The target is the N-terminal domain of a replicative helicase inhibitor, G39P, and the binder is an antibody Fv with a heavy chain (HC) and a light chain (LC). The site is chemically mixed: acidic side chains crowd together on helices, while basic residues, small greasy patches and exposed backbone lie close by. A binder has to satisfy the charges without bringing like charges together, and still find enough nonpolar surface to hold.

Target: MTEDQADYILAQLSVAFPGKPLSVEEVRYWGEKLGPYEFDEAMAAVTLVEDNCRFWPSWAEYKEYLRACRKRPYYELPKGTAMPLSPEEVAKYIQEAREQLRKKAGCGG
Starting binder, the first baseline: VH: EVQLQESGPSLVKPSQTLSLTCSVTGDYASLLAVSWIRKFPGNKLEYMGYIKIDDITHYHPSLKSRISITRDTSKNQHYLQLSSVTTEDTATYYCANLNGSYWGEGTLVTVSA VL: DIVLTQSPATLSVTPGDSVSLSCRASQSVSIYLHWYQQKSHESPRLLIKYASTLLSGIPSRFSGSGSGTDFTLSINSVETEDFGMYFCQQGYNETFTFGGGTKLEIK

In silico complex, binder last:
Amino acid sequence: MTEDQADYILAQLSVAFPGKPLSVEEVRYWGEKLGPYEFDEAMAAVTLVEDNCRFWPSWAEYKEYLRACRKRPYYELPKGTAMPLSPEEVAKYIQEAREQLRKKAGCGG
Amino acid sequence: EVQLQESGPSLVKPSQTLSLTCSVTGDYASLLAVSWIRKFPGNKLEYMGYIKIDDITHYHPSLKSRISITRDTSKNQHYLQLSSVTTEDTATYYCANLNGSYWGEGTLVTVSA
Amino acid sequence: DIVLTQSPATLSVTPGDSVSLSCRASQSVSIYLHWYQQKSHESPRLLIKYASTLLSGIPSRFSGSGSGTDFTLSINSVETEDFGMYFCQQGYNETFTFGGGTKLEIK
Repeated sequence: MTEDQADYILAQLSVAFPGKPLSVEEVRYWGEKLGPYEFDEAMAAVTLVEDNCRFWPSWAEYKEYLRACRKRPYYELPKGTAMPLSPEEVAKYIQEAREQLRKKAGCGG
Repeated sequence: EVQLQESGPSLVKPSQTLSLTCSVTGDYASLLAVSWIRKFPGNKLEYMGYIKIDDITHYHPSLKSRISITRDTSKNQHYLQLSSVTTEDTATYYCANLNGSYWGEGTLVTVSA
Repeated sequence: DIVLTQSPATLSVTPGDSVSLSCRASQSVSIYLHWYQQKSHESPRLLIKYASTLLSGIPSRFSGSGSGTDFTLSINSVETEDFGMYFCQQGYNETFTFGGGTKLEIK
């Protein structure tokens, strides 16, 4: 998936599992790990972890749901899954998080 | 859709082990993380514990010495065992997915001499 | 354990009234507060997760608000199918807990 698609996945997880600010290292780690996966599979996995995880999943947990979604090329959202953010909301959320991390870490964009 | 159904005895004697089964059917049934919740007489709910798909369990501290939650992914079944029951364990027992969006119908278990 | 205190214990209303049910936590649970409805002889039904996220299929007359320790479930224009028990549940730490419930009953 693209970097923008990976950022969207991270935004969805951040909304689903609030209270943990992402570090620059975490954004990079998840971005690298998500890269080989298809966006639609990763979105299906987000809905599964929302039903089955209490906190932000470890990569190991999330990967198990990703592997299951690859075996089923189509996945319907479970009943009671939270509605996804709009693309506009995602962009706003991710930009705010990146700006905060850049100010804190001193990273040049 | 996912469906959950509890099964097991409706009557258990004090000091015995209560054993219940949650059968899961539907799409992605083998990937469901399952919780056990009970409702006491008087409409009080207790979250007993849960099991995740990596088999990591979390139990309510008051039950930790007596409770076991396990699963069999080949059967899409989850199991609750509660040892050394007393009349205080009389309740309706539910299984649900971890975020609470799917529930079984519940099964009443009475602990009586 | 995080104790959740729901008030009032019983709320008697006429269909068409608007109501608010309170849930207060003994310590901050951030937004990890969920609301369930349970009608007689039925299983609990999740209405709202993470304080304010309405589940798909739940009527828009239900809403939730709050964060930290003070949470509210609101029902705008109560309908006859809304009568029953309402529970809050926190998922902030490993030991999930429920409130004692509020009974919504017809006047």

Residues are numbered sequentially along each chain. Every structure and every change in binding described here is the output of a prediction model; nothing has been measured at the bench.

In the starting model, HC K52 pairs with target E61, HC I53 rests against E64 and Y65, and HC N99 reaches the backbone of E50. On the light chain, Y32 bonds to the backbone of P18 and F96 lies against R54.

## Round 1: LC K49G

With LC K49G introduced, the predicted affinity of the binder for the target falls, and the baseline stays. K49 is a framework residue beside CDR-L2, in only slight contact with target E50. Glycine removes its positive charge near that acid, which may contribute to the loss. The model places the variant too uncertainly for its contacts to say more.

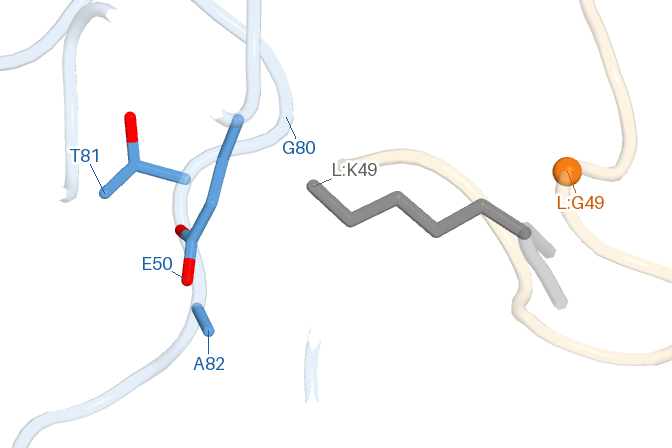
LC K49G near target residues E50, G80, T81 and A82, with the old side chain gray, the new one orange and the target blue. The close-ups each come from a single predicted structure, whose polar contacts are dashed; the text counts only contacts that most of the models share.

## Round 2: HC Y28I + LC Y32I + LC Y50I

Computationally, the binder carrying these three swaps binds unfavorably compared with the baseline, which is kept. In the baseline, HC Y28 in CDR-H1 covers L48 and R72, LC Y32 in CDR-L1 hydrogen-bonds to the backbone of P18, and LC Y50 in CDR-L2 grazes A16 and F17. Isoleucine is greasy but cannot hydrogen-bond through its side chain, so losing the Y32 bond is one plausible cost. The variant's pose is unreliable, and the three effects cannot be separated.

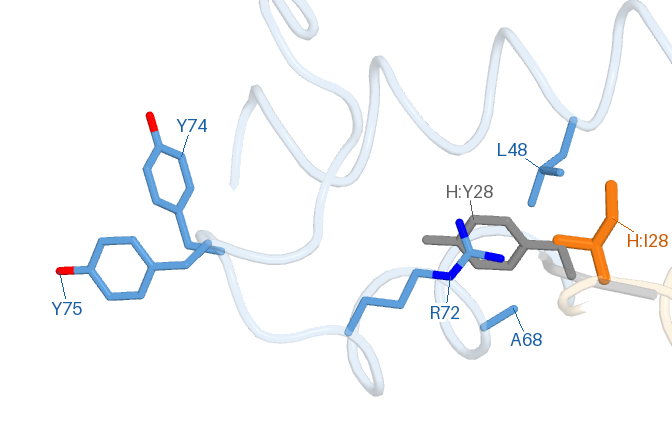
HC Y28I near target residues L48, A68, R72, Y74 and Y75.

## Round 3: HC I53D + LC Y50S + LC Y92S

Per the model, this trio appears to compromise binding, and the baseline is unchanged. HC I53, in CDR-H2, sits against E64 and Y65; the two light-chain tyrosines make only light contact, Y50 with A16 and F17, Y92 with F55. Aspartate at HC 53 would put a negative charge beside acidic E64, a likely source of repulsion. With no dependable pose and three swaps at once, that remains a suspicion.

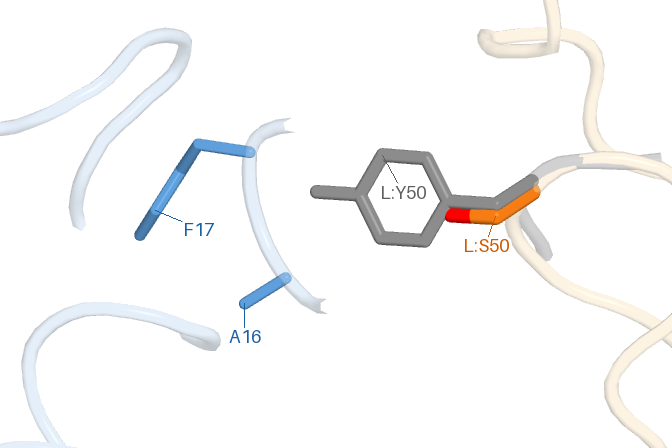
LC Y50S, laid onto the earlier design's pose, near target residues A16 and F17.

## Round 4: HC L31G

Predicted binding affinity following HC L31G turns out higher, and this design becomes the baseline. L31, in CDR-H1, packs against Y65 and A68; G31 merely brushes N52. Nearby, HC D27 now forms a salt bridge with R72, the backbone of HC A29 bonds to N52, and HC S30 bonds to D51, while HC Y28 gives up its packing on L48. The likely reason is size: without the bulky leucine, the loop can settle into polar contacts with the target.

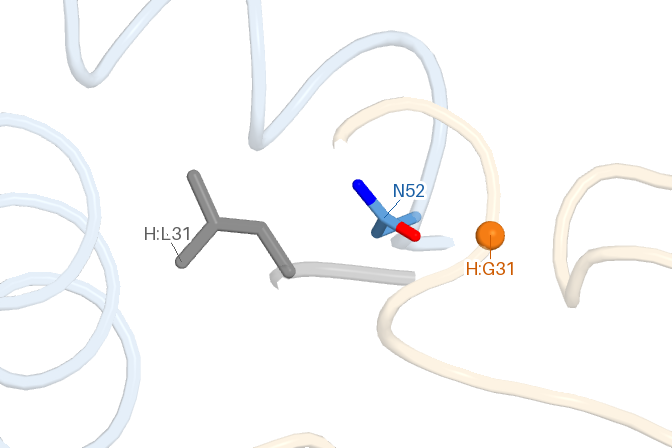
HC L31G near target residue N52, with the old binder laid onto the new pose.

## Round 5: HC N99M + LC E94D + LC F96L

With these three swaps introduced, the predicted affinity of the binder rises by a large margin, and all three join the baseline. In CDR-H3, N99 bonds through its side chain to the backbone of E50 and touches D51; M99 pairs backbone to backbone with D51 and packs across D51, C53 and R54. In CDR-L3, E94 has no steady partner, whereas D94 forms a salt bridge with R54. L96 keeps the contact with R54 but not F96's contact with F55.

The binder also shifts: HC Y28 now packs on A44, L48 and C69, while the A29 and S30 bonds from the previous round disappear. Methionine's longer nonpolar side chain probably helps, but the gain belongs to the trio.

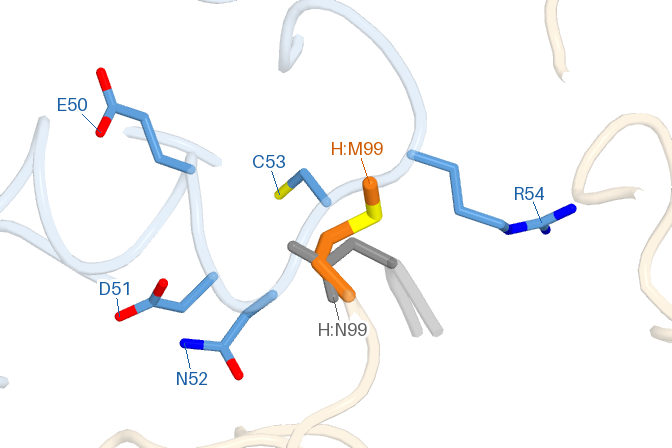
HC N99M near target residues E50, D51, N52, C53 and R54.

## Round 6: HC G31L + HC M99N + LC L96F

Computationally, the binder carrying this trio binds far less favorably than the baseline, which stays. All three positions return to their starting residues, while LC D94 remains. L31 regains Y65 and A68, N99 regains the backbone of E50, and F96 regains F55. In exchange, M99's packing on C53 and R54 goes, as do HC Y28's contact with A44, HC Y50's bond to R54 and HC S101's bond to D51. Several new contacts form too, so the contacts alone do not account for so large a drop. Since D94 is still present, it does not seem sufficient by itself.

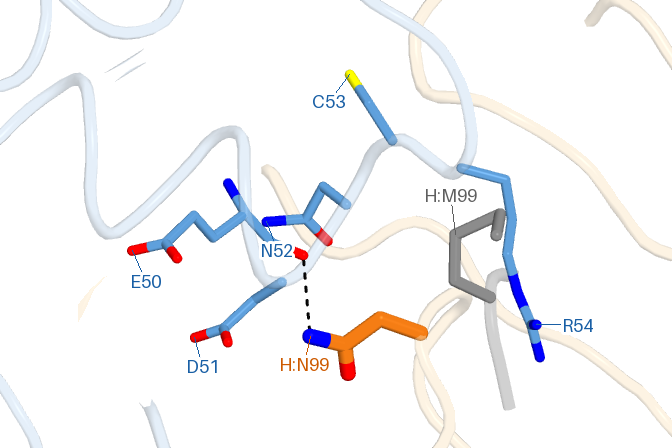
HC M99N near target residues E50, D51, N52, C53 and R54.

## Round 7: HC Y28K

Per the model, HC Y28K appears to be neutral, and the baseline keeps its tyrosine. Y28 packs on A44, L48 and C69. K28 holds on to L48 alone but gains a salt bridge with D51. The new charge pairing plausibly offsets the lost nonpolar contact.

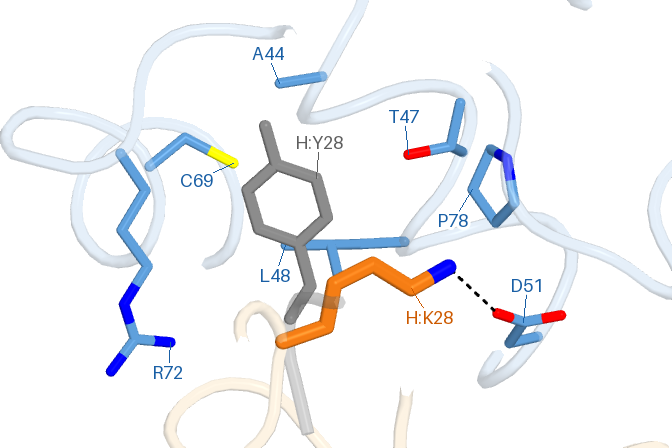
HC Y28K near target residues A44, T47, L48, D51, C69, R72 and P78.

## Round 8: LC T53S

Predicted binding affinity following LC T53S turns out unchanged, and the baseline stays. T53, in CDR-L2, lies at the margin of the interface and only grazes P18; S53 does the same. The swap removes one methyl group and keeps the hydroxyl, a small change where there is little contact to lose.

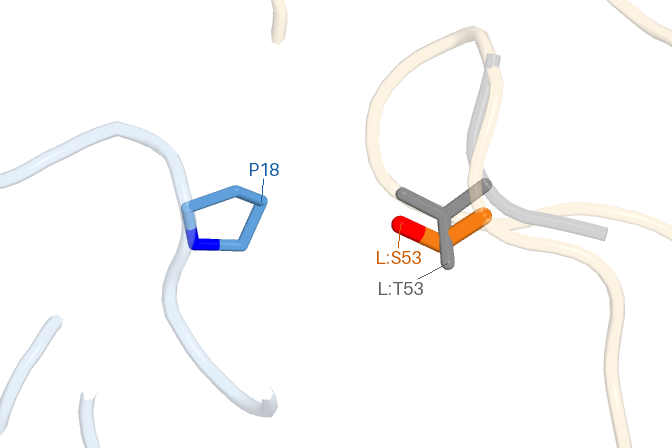
LC T53S near target residue P18.

## Round 9: LC Y32V

With LC Y32V introduced, the predicted affinity of the binder falls, and the baseline stays. In the current pose, Y32 packs on F55 rather than bonding to P18. V32 still touches F55, but valine is smaller and has no aromatic ring, so it probably covers that phenylalanine less well.

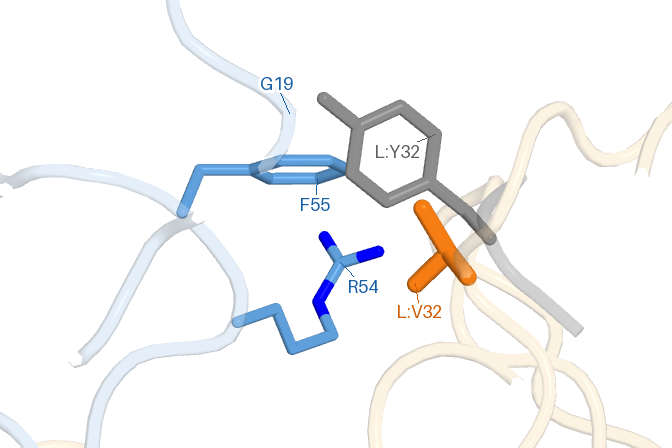
LC Y32V near target residues G19, R54 and F55.

## Round 10: HC N97K

Computationally, the binder carrying HC N97K binds unfavorably compared with the baseline, which is retained. N97, in CDR-H3, bonds through its side chain to the backbone of D51. K97 instead forms a salt bridge with D51, and HC S101 loses its own bond to that residue. An added opposite charge looks attractive on paper, but here it seems not to repay the polar contacts it displaces.

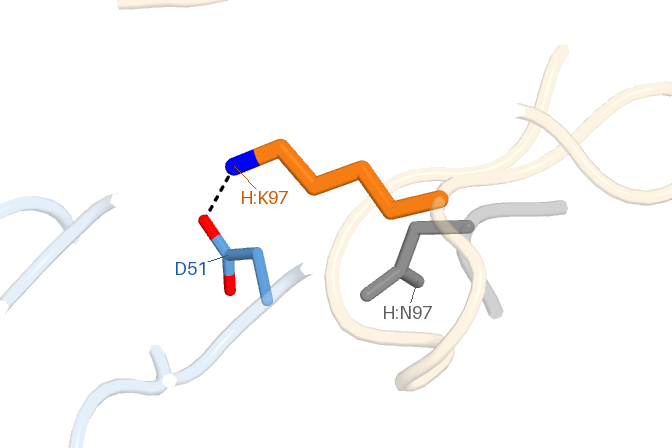
HC N97K near target residue D51.

## Round 11: HC G31N + HC K52D + LC D94M

Per the model, this trio appears to compromise binding severely, and the baseline stays. G31 makes only slight contacts, but K52 in CDR-H2 pairs with E61, and LC D94 pairs with R54. Aspartate at HC 52 would set like charges side by side, and methionine at LC 94 has no charge to offer the arginine. Loss of charge pairing is therefore the likeliest cause, though the pose is unreliable and the shares are unknown.

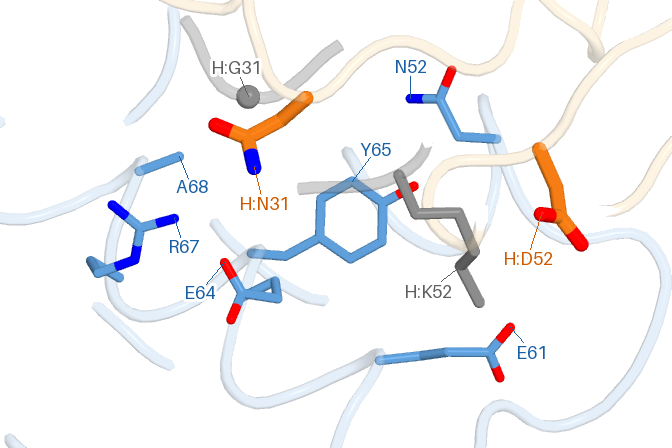
HC G31N and HC K52D near target residues N52, E61, E64, Y65, R67 and A68.

## Round 12: HC L32Y

Predicted binding affinity following HC L32Y turns out higher, and the design becomes the new baseline. L32, in CDR-H1, barely meets N52. Y32 packs on L48, D51 and N52 and hydrogen-bonds to D51, while HC M99 also comes to rest on N52. Tyrosine probably suits this spot because it offers both a broad ring and a polar hydroxyl where nonpolar and acidic residues meet.

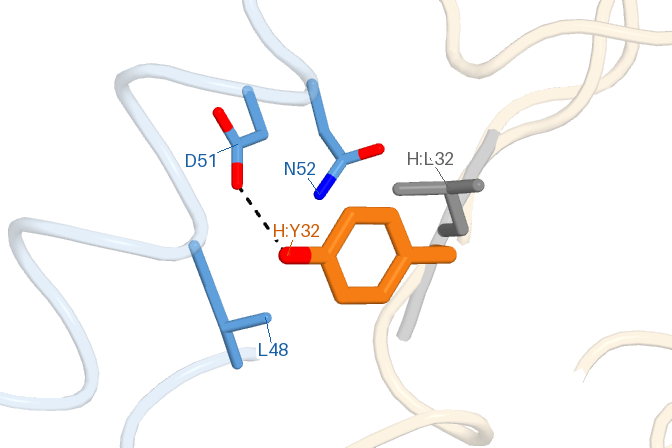
HC L32Y near target residues L48, D51 and N52.

## Round 13: LC S56E

With LC S56E introduced, the predicted affinity of the binder holds steady, and the baseline stays. S56, in CDR-L2, shares a backbone-to-backbone hydrogen bond with T81. E56 loses it and only skims T81 and M83. The contacts do not show what compensates; this edge of the interface may simply contribute little.

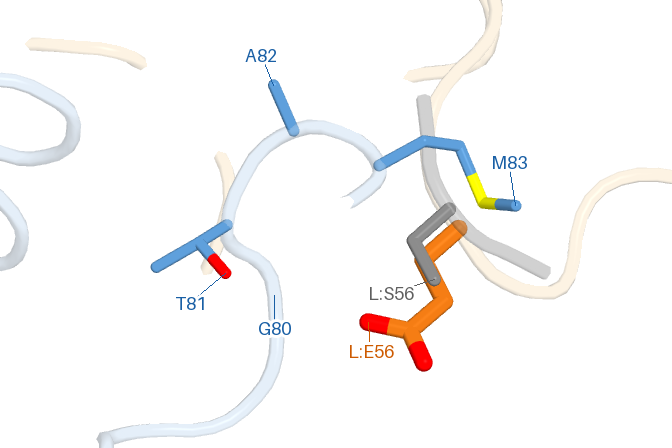
LC S56E near target residues G80, T81, A82 and M83.

## Round 14: HC L98D + HC S101N + LC Y32F

Computationally, the binder carrying this trio binds far less favorably than the baseline, which stays. The swapped residues keep their partners: D98 still packs on N52, N101 still bonds to D51, and LC F32 still lies on F55. The losses are next door, as the pose shifts: the backbone of HC G31 lets go of N52, and HC M99 leaves N52 and C53. A new negative charge at HC 98, close to acidic D51, is a reasonable suspect, but no single swap can be blamed.

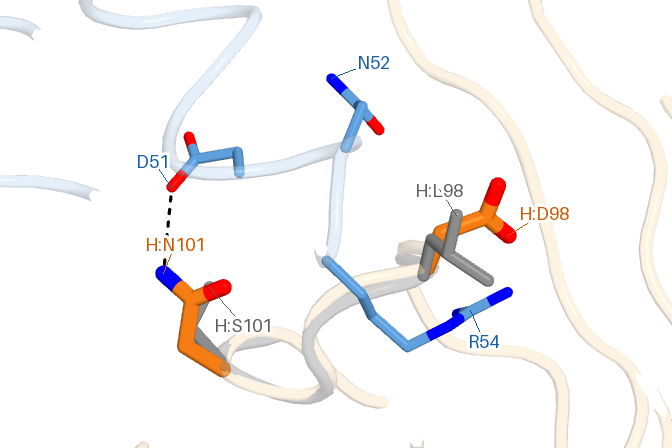
HC L98D and HC S101N near target residues D51, N52 and R54, with the old binder laid onto the new pose.

## Round 15: LC L55F

Per the model, LC L55F appears to be neutral, and the baseline keeps leucine. L55, in CDR-L2, just reaches T81, and F55 of the binder has no steady contact at all. With so little touching the target before or after, a larger aromatic side chain has nothing obvious to gain.

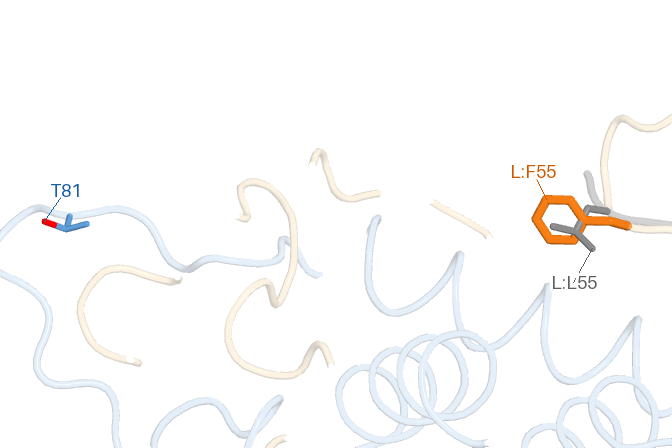
LC L55F near target residue T81.

## Round 16: HC Y28E

Predicted binding affinity following HC Y28E turns out unchanged, and the baseline stays. Y28 now covers A44, L48, C69 and R72. E28 keeps L48 and forms a salt bridge with R72, giving up A44 and C69. As with lysine here, a charge pairing probably makes up for lost packing, this time with the opposite sign and a different partner.

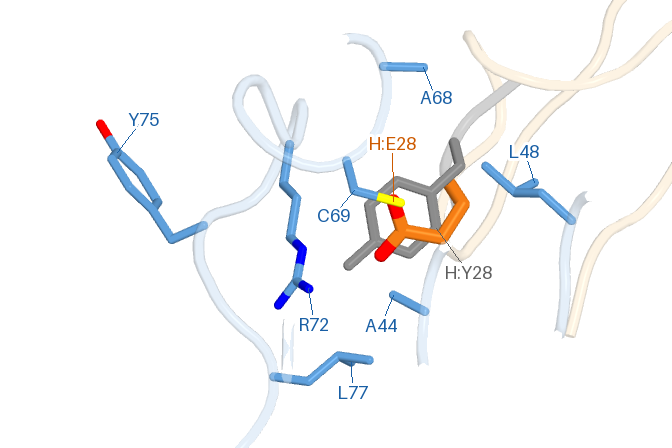
HC Y28E near target residues A44, L48, A68, C69, R72, Y75 and L77.

## Round 17: HC I53L

With HC I53L introduced, the predicted affinity of the binder holds steady, and the baseline stays. I53 packs on E64 and Y65; L53 keeps Y65 only. The two side chains are equally greasy and similar in size, which probably explains why the exchange costs nothing noticeable.

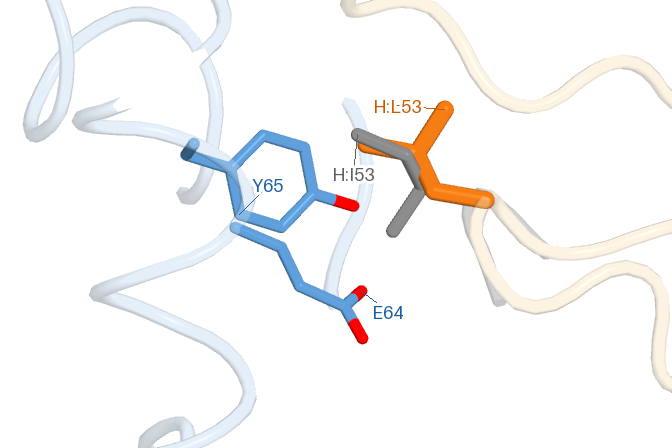
HC I53L near target residues E64 and Y65.

## Round 18: HC I53V + HC M99H + LC N93Q

Computationally, the binder carrying this trio binds far less favorably than the baseline, which stays. V53 keeps Y65, just as leucine does, and LC Q93 keeps its backbone bond to R54. H99 retains the backbone pairing with D51 but loses packing on N52, C53 and R54. Swapping methionine for a more polar side chain is thus the likeliest cause, though the trio does not prove it.

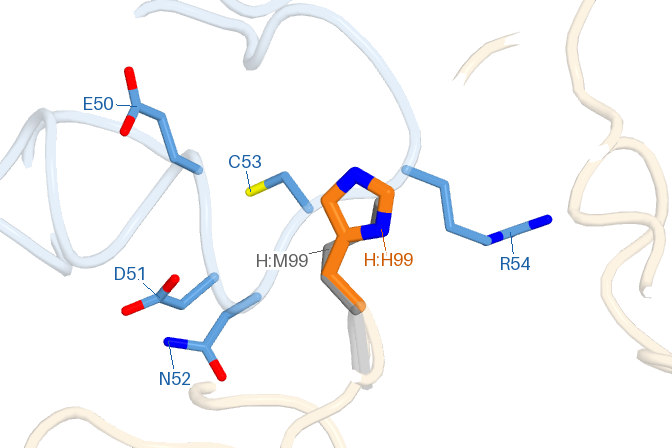
HC M99H near target residues E50, D51, N52, C53 and R54.

## The best design

The best predicted binder is the one from round 12. It carries HC L31G, HC L32Y, HC N99M, LC E94D and LC F96L, and is predicted to bind far better than the start.

Final binder: VH: EVQLQESGPSLVKPSQTLSLTCSVTGDYASGYAVSWIRKFPGNKLEYMGYIKIDDITHYHPSLKSRISITRDTSKNQHYLQLSSVTTEDTATYYCANLMGSYWGEGTLVTVSA VL: DIVLTQSPATLSVTPGDSVSLSCRASQSVSIYLHWYQQKSHESPRLLIKYASTLLSGIPSRFSGSGSGTDFTLSINSVETEDFGMYFCQQGYNDTLTFGGGTKLEIK

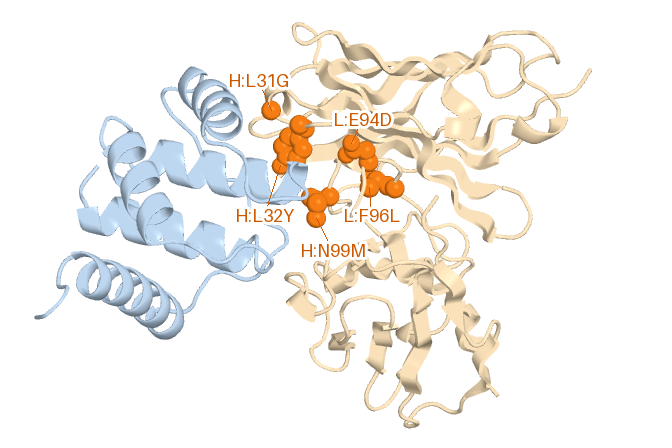
The whole final complex, target pale blue and binder pale orange, with side chains that differ from the start as orange spheres.

## What this target wants from a binder

The predictions favor a heavy chain that fits closely around L48 to R54. Position 31 favors glycine over leucine, and position 32 favors tyrosine over leucine; both were tested alone. Position 99 seems to want a long, nonpolar side chain: methionine arrives in a much better trio, and asparagine and histidine each appear in much worse ones. Position 97 favors asparagine over lysine, even with an acid in reach.

Charge needs matching by location. HC K52 opposite E61 and LC D94 opposite R54 look worth keeping, though they were disrupted only together. Acids at HC 52, 53 or 98 are best avoided near E61, E64 and D51, a caution that rests on combined swaps.

HC 53 accepts isoleucine or leucine. LC 32 favors tyrosine over valine against F55; phenylalanine there remains unresolved. HC 28 tolerates tyrosine, lysine or glutamate, and LC 53, 55 and 56 tolerate the changes tried, so these positions offer freedom more than expected affinity.